The target, a STAS domain-containing protein: MSSGAPAGHPHVDTSQPLVMSLPAGPTREEVARLCAELAAAPPGEVRCRIDPHADGLAAVDALARLALAARRRGHRLTFHGAGPGLTALLRLTGLDEVL

The starting binder, a nanobody (VHH): EVQLLESGGGEVQPGGSLRLSCAASGFTLSNYLMSWYRQAPGKQREWVSTIKLGGRTYYAESVKGRFTISRDNAKNTLYLQMSSLRAEDTAVYYCAAGSIISANATEPPESDMDYWGQGTLVTVKP

Here is the predicted structure of the unmutated complex.
């Protein structure tokens, strides 16, 4: 470990959000890999970009799993870019409130 | 081109009411988390209210019970109905849109907002 200089640490501030992407039609294995990425990263802000063609219950399930994994690790996860189909499902189910 | 254009600001007596509008163009407003923020002279901009994709609404404690956020999807317009106005409500009001599904429980950070209007001034006489 480098010595702690009074003017600051030698380490770069890494407060920038982690960015990840959810593909259209995400498989269980793809989601598990993203969850592992969340578990390995230091707690912080995470932005998940959703493929605009991601739709259906598989996408809803993926969002729920990612949100749970982020919560367990202490991340602040946000989802961006949902297409109209997924948006409609989230409104109908009320899940936009809990994710 | 995406634009948000606020209107409806003006001068009002304490206890009065105003309705702010925010017309969106270049995107479908109902696919976005929509918020109002305000900035009083000499202060940092603060969150006022949010409407999420499913229509659920959230308010800052200082405006709860007095302000109502709503949207009209056919007109692609966001509204803020303000009642029982007080001098501390004097501010420039901004609408903002975020292409996010998930945010903090009630108050999205400004960094979650992709688009901002230029603001409309509300003055509540002392």
């Amino acid at each position: 470990m480098s010595s702690g200089a009074p003017a600051g640490h030698p380490h770069v501030d890494t407060s920038q959000p982690l960015v990840m992407s959810l593909p259209a039609g995400p498989t269980r294995e793809e989601v598990a890999r993203l969850c592992a990425e969340l578990a390995a990263a230091p707690p912080g802000e995470v932005r998940c970009r959703i493929d605009p063609h991601a739709d259906g219950l598989a996408a809803v399930d993926a969002l729920a799993r990612l949100a749970l994994a982020a919560r367990r690790r202490g991340h602040r996860l946000t989802f961006h870019g949902a297409g109209p189909g997924l948006t409609a499902l989230l409104r109908l189910t009320g899940l936009d409130e809990v994710l | 081109e995406v634009q948000l254009l606020e209107s409806g600001g003006g001068e009002v007596q304490p206890g009065g009411s105003l309705r702010l509008s925010c017309a969106a163009s270049g995107f479908t407003l109902s696919n976005y988390l929509m918020s109002w923020y305000r900035q009083a002279p000499g202060k940092q901009r603060e969150w006022v209210s949010t409407i999420k994709l499913g229509g659920r609404t959230y308010y800052a404690e200082s405006v709860k019970g007095r302000f109502t956020i709503s949207r009209d999807n056919a007109k692609n317009t966001l509204y803020l109905q303000m009642s029982s106005l007080r001098a501390e409500d004097t501010a420039v009001y901004y609408c903002a849109a975020g292409s996010i599904i998930s945010a903090n429980a009630t108050e999205p950070p400004e960094s979650d907002m992709d688009y901002w209007g230029q603001g409309t001034l509300v003055t509540v006489k002392p």

The site centred on a target strand running from R76 to H80, together with R47 on another strand and the helical residues T87, L90, R91, D96 and E97. At the start, the binder's CDR3 loop lay against the strands, while CDR2 met the helical patch. All structures here were predicted, and every gain or loss in binding was computed from them rather than measured. Residues are numbered sequentially along each chain, not by an antibody scheme. Each step changed one binder residue in the baseline, the best design up to that point.

Step 1 changed P to R at position 109 in CDR3, where the proline had rested against target R76. The result was a predicted gain, and the change entered the baseline. The arginine still touched R76 and also reached target E45, forming a salt bridge. That pairing probably outweighed the cost of placing a positive charge near R76.

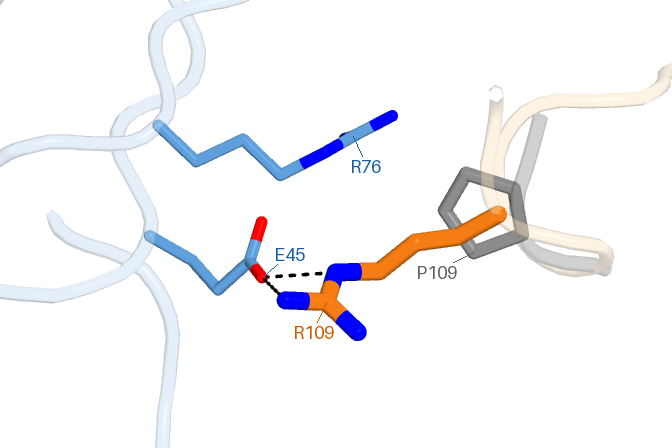
P to R at position 109, with the old side chain in gray, the new one in orange, and target E45 and R76 in blue. Only one of the repeated predictions is pictured each time, with dashes for its possible hydrogen bonds; only those that persist from model to model count as bonds in the text.

Step 2 changed S to A at position 102 in CDR3. The serine had only grazed target L77, T78, D96 and L99. A predicted gain followed, and the alanine was kept. It made light contact with L77 and T78, while binder N104 traded a hydrogen bond to the target H75 backbone for one to target R71. Removing a hydroxyl with no clear partner may have helped the loop settle.

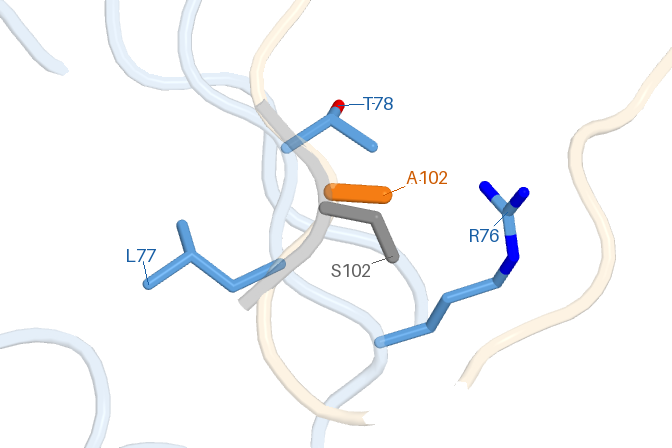
S to A at position 102, with target R76, L77 and T78.

Step 3 changed A to V at position 105, a CDR3 residue with no consistent contact with the target. Predicted binding was essentially unchanged, so the baseline stood. The valine leaned on target R76, and binder A103 came against target F79, but these additions apparently brought no net benefit.

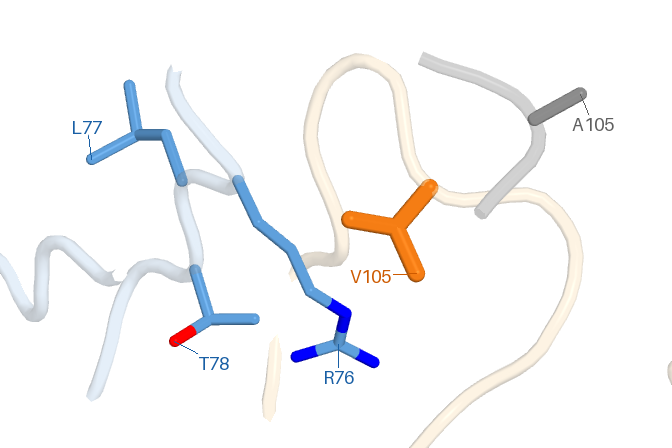
A to V at position 105, with target R76, L77 and T78.

Step 4 changed L to T at position 53 in CDR2. In this baseline the leucine lay against target T87 and R91, with its backbone hydrogen-bonded to target D96. The predicted loss was large, and leucine stayed. Threonine replaced those contacts with just a backbone hydrogen bond to R91, and in CDR3, binder A103 lost its backbone pairing with target L77. A short, polar side chain probably could not cover this helical surface.

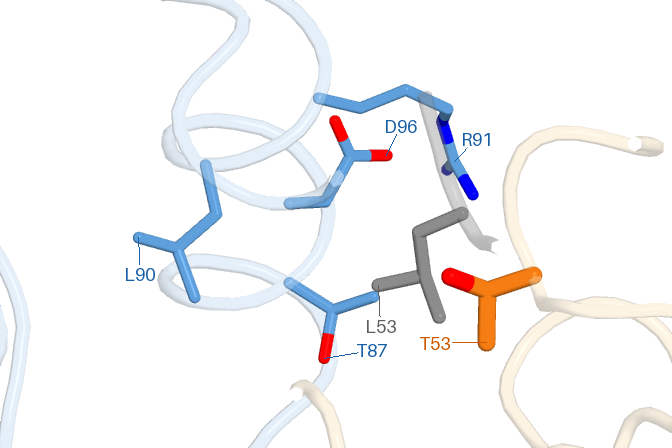
L to T at position 53, with target T87, L90, R91 and D96.

Step 5 changed N to D at position 31 in CDR1, where the asparagine had touched target T87 and hydrogen-bonded to target R91. This gave a predicted loss and was dropped. The aspartate kept the T87 contact and formed a salt bridge with R91, so the contacts alone did not explain the result. Stripping water from the new charge may have cost more than the bridge returned.

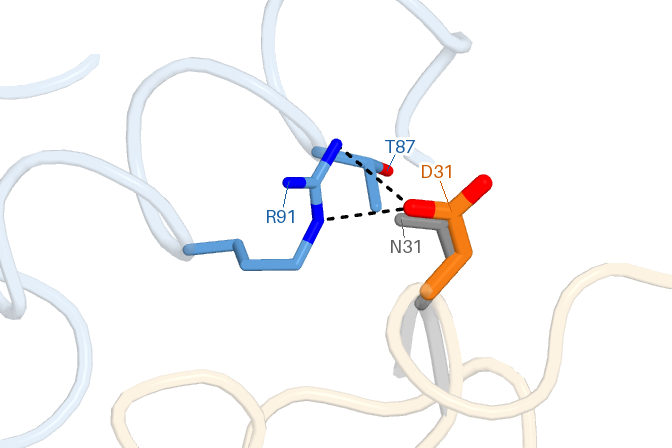
N to D at position 31, with target T87 and R91.

Step 6 changed R to D at position 109. The arginine had formed a salt bridge with target E45 while lying against target R76. The outcome was a predicted loss, and arginine remained. The aspartate found a salt bridge with target R47 but sat close to the negative E45, and binder N104 lost its hold on target R71. Together with step 1, this suggested that complementing E45 mattered most at this position.

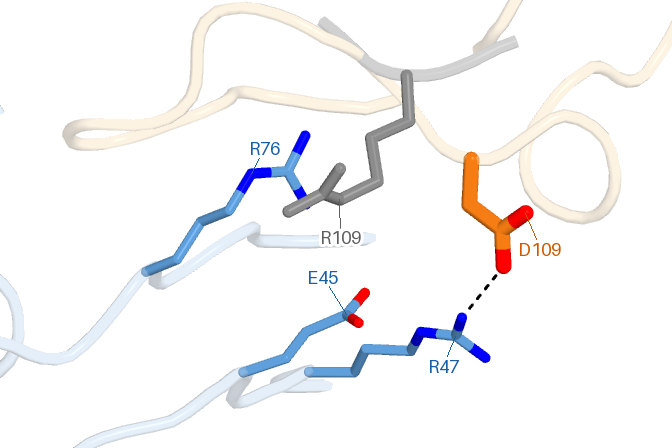
R to D at position 109, with target E45, R47 and R76.

Step 7 changed G to S at position 54 in CDR2, where the glycine backbone had hydrogen-bonded to target D96. A predicted loss left the baseline as it was. The serine preserved that bond and added another to target E97, which it also touched. Nothing in these contacts accounted for the loss, though the loop may have needed a backbone shape that glycine adopts more easily.

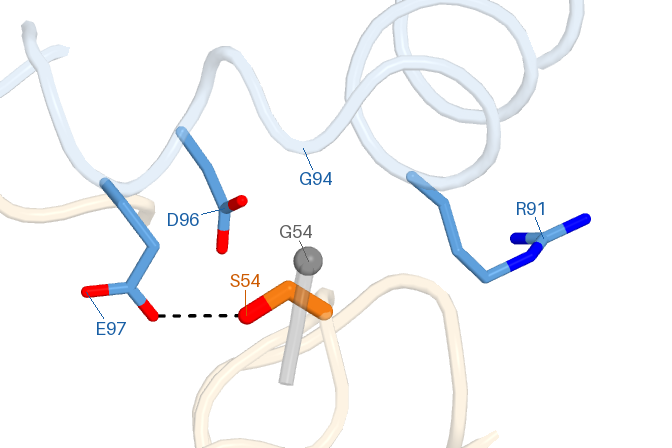
G to S at position 54, with target R91, G94, D96 and E97.

Step 8 changed G to Y at position 55 in CDR2. This glycine had made a backbone hydrogen bond to target E97. The change produced a predicted loss and was set aside. The tyrosine found no lasting partner on the target, and the links from binder N31 to target R91 and from binder D112 to target R47 disappeared. The bulky ring may have shifted how the binder sat.

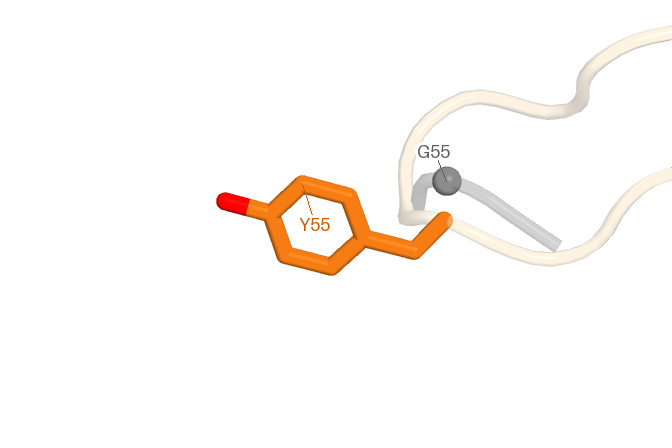
G to Y at position 55, with the old binder laid onto the new pose and no target residue near enough to draw.

Step 9 changed G to I at position 54, the glycine whose backbone bonded to target D96. It brought a predicted loss, and glycine was retained. The isoleucine rested against target E97, but the bond to D96 was gone. As with serine, a side chain here probably interfered with the loop's preferred shape.

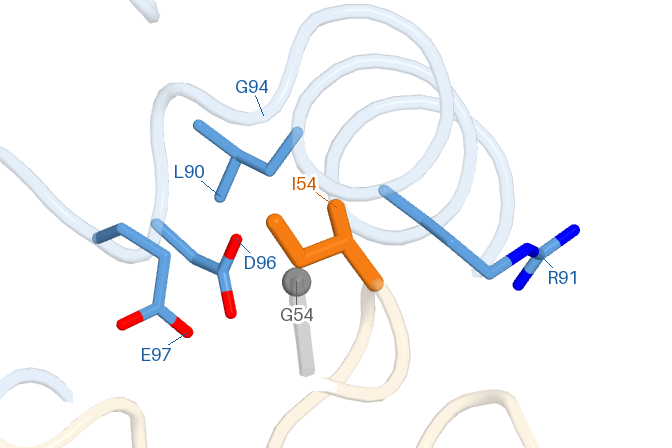
G to I at position 54, with target L90, R91, G94, D96 and E97.

Step 10 changed L to Y at position 53, where the leucine had contacted target T87 and R91 and bonded through its backbone to target D96. This was a predicted gain, and tyrosine joined the baseline. It kept the T87 contact and the D96 bond, and lay against target L90 in place of R91. Set beside the threonine result, this suggested that the patch suited a large side chain able to cover its nonpolar surface.

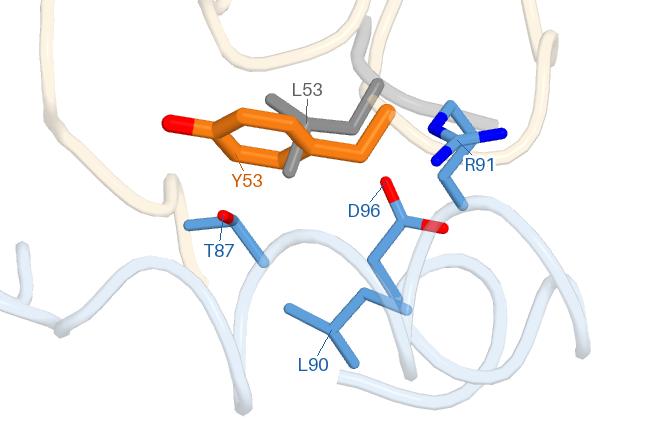
L to Y at position 53, with target T87, L90, R91 and D96.

Step 11 changed A to V at position 103 in CDR3. The alanine had nestled against target A67 and L77 and paired with the L77 backbone. A large predicted loss followed, and alanine stayed. The valine kept those contacts and also reached target R71 and F79, but binder K52, Y53 and G54 all lost their hydrogen bonds with target D96. Extra bulk beneath CDR3 may have levered CDR2 out of place.

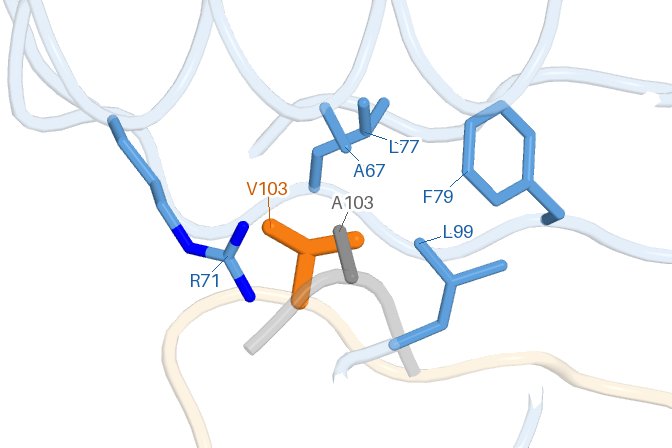
A to V at position 103, with target A67, R71, L77, F79 and L99.

Step 12 changed I to L at position 101 in CDR3, where the isoleucine had paired backbones with target F79 and set its side chain against F79 and target L90. The change was discarded after a large predicted loss. The leucine only brushed target L77, T78 and L99, and binder I100 took over the pairing with F79. The loop seemed to have slipped along the strand by a residue, perhaps because isoleucine's beta-branched shape had held it in register.

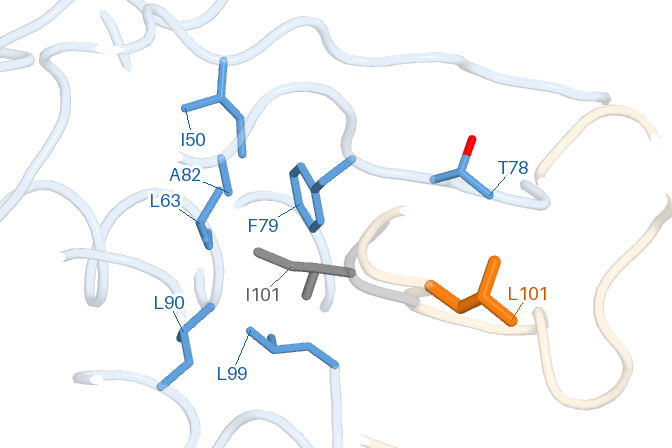
I to L at position 101, with target I50, L63, T78, F79, A82, L90 and L99.

Step 13 changed I to L at position 100 in CDR3, which had lain against target H80. Here too the predicted loss was large, and the baseline held. The leucine still touched H80, although binder R109 no longer sat snugly against target E45. So small a difference in contacts did not explain the size of the loss. Beta branching may have helped keep this stretch extended.

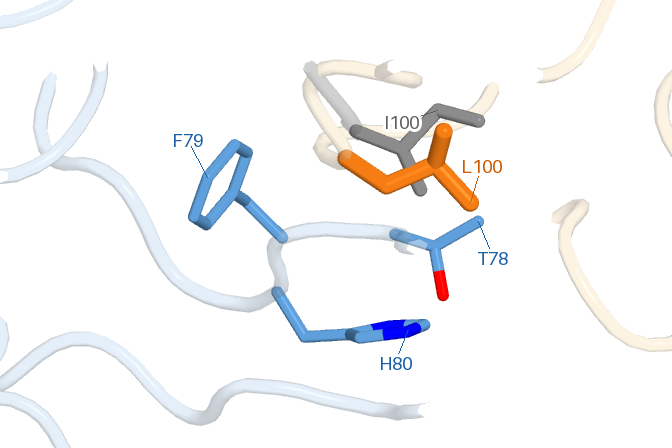
I to L at position 100, with target T78, F79 and H80.

Step 14 changed I to K at position 101, replacing the residue that bonded to the target F79 backbone and touched target F79 and L90. It ended in a large predicted loss and was not kept. The binder could not be placed reliably on the target, so no new contacts could be read. A flexible, charged side chain was probably a poor match for a hydrophobic spot where even leucine had not fitted.

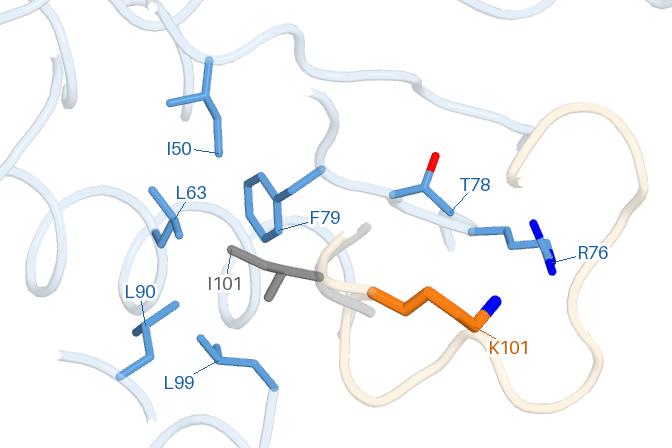
I to K at position 101, with target I50, L63, R76, T78, F79, L90 and L99.

Step 15 changed A to V at position 105 again, now in a baseline carrying Y53. The alanine still had no regular partner on the target. This time there was a predicted loss, and alanine remained. The valine met target R76 as before, while binder K52 lost its hydrogen bond to the target D96 backbone. That lost bond might explain the difference from step 3, and in neither setting did the added contact help.

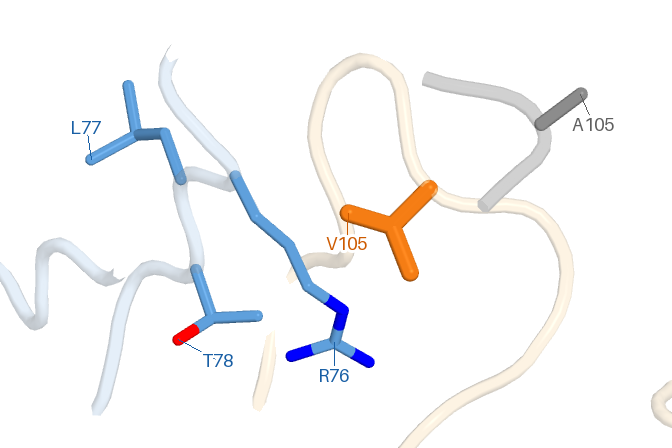
A to V at position 105, with target R76, L77 and T78.

Step 16 changed G to D at position 54, where the glycine still held its backbone bond to target D96. The predicted loss was large, and the baseline kept glycine. The aspartate lost that bond and sat near the negative target E97. Binder K52 also let go of D96, and binder Y53 came away from target T87 and L90. Charge repulsion probably added to the penalty seen with the other side chains tried here.

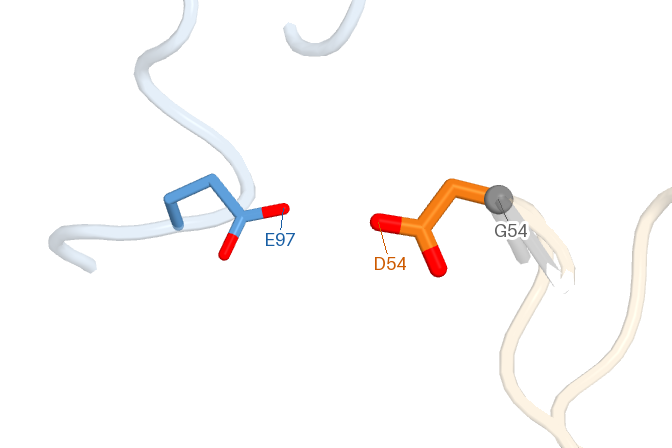
G to D at position 54, with target E97 and the old binder laid onto the new pose.

Step 17 changed S to D at position 30 in CDR1, where the serine had made only faint contact with target R91. A predicted loss resulted, and serine stayed. The aspartate lay against R91 and formed a salt bridge with it, while binder R109 eased away from target E45. The contacts gave no clear cause, but as in step 5, pairing an acid with R91 did not pay.

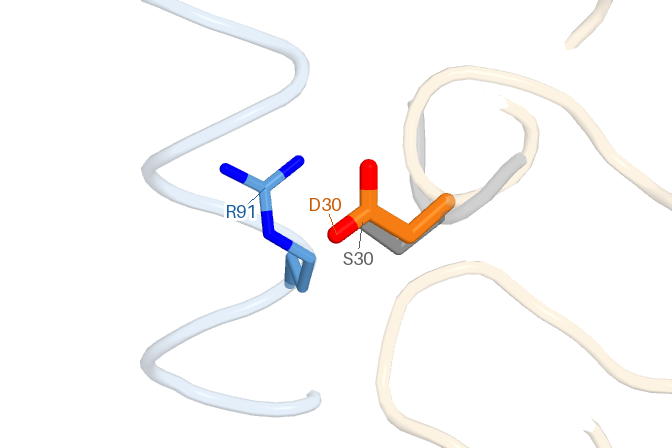
S to D at position 30, with target R91.

The best design was the baseline set at step 10, carrying P to R at position 109, S to A at position 102 and L to Y at position 53. Together they gave a large predicted gain over the start, with moderate confidence in the modelled interface.

The final binder: EVQLLESGGGEVQPGGSLRLSCAASGFTLSNYLMSWYRQAPGKQREWVSTIKYGGRTYYAESVKGRFTISRDNAKNTLYLQMSSLRAEDTAVYYCAAGSIIAANATEPRESDMDYWGQGTLVTVKP

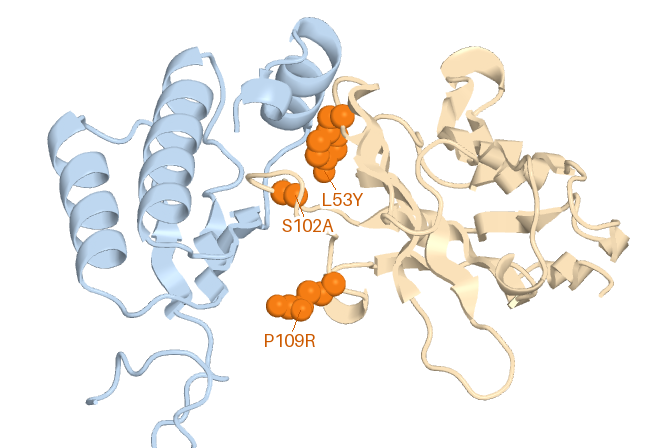
The whole final complex, with the target in pale blue, the binder in pale orange and the side chains that differ from the start as orange spheres.

For this target, the predictions favored a binder whose CDR3 ran along the strand, with binder I101 and A103 pairing backbones with target F79 and L77. They favored isoleucine at position 100, against target H80, and at position 101, against target F79 and L90. Alanine was preferred at positions 102 and 103, and arginine at position 109, opposite target E45. In CDR2, they favored a large aromatic residue at position 53, over target T87 and L90, followed by glycines at 54 and 55, with the loop's hydrogen bonds to target D96 intact.

The predictions weighed against leucine in place of either isoleucine, lysine at 101, threonine at 53, added bulk at 54, 55 or 103, and aspartate at 30, 31, 54 or 109. Valine at 105 was neutral at best. A new contact or salt bridge was often not enough for a predicted gain, and the favored designs kept both CDR2 and CDR3 seated on the target.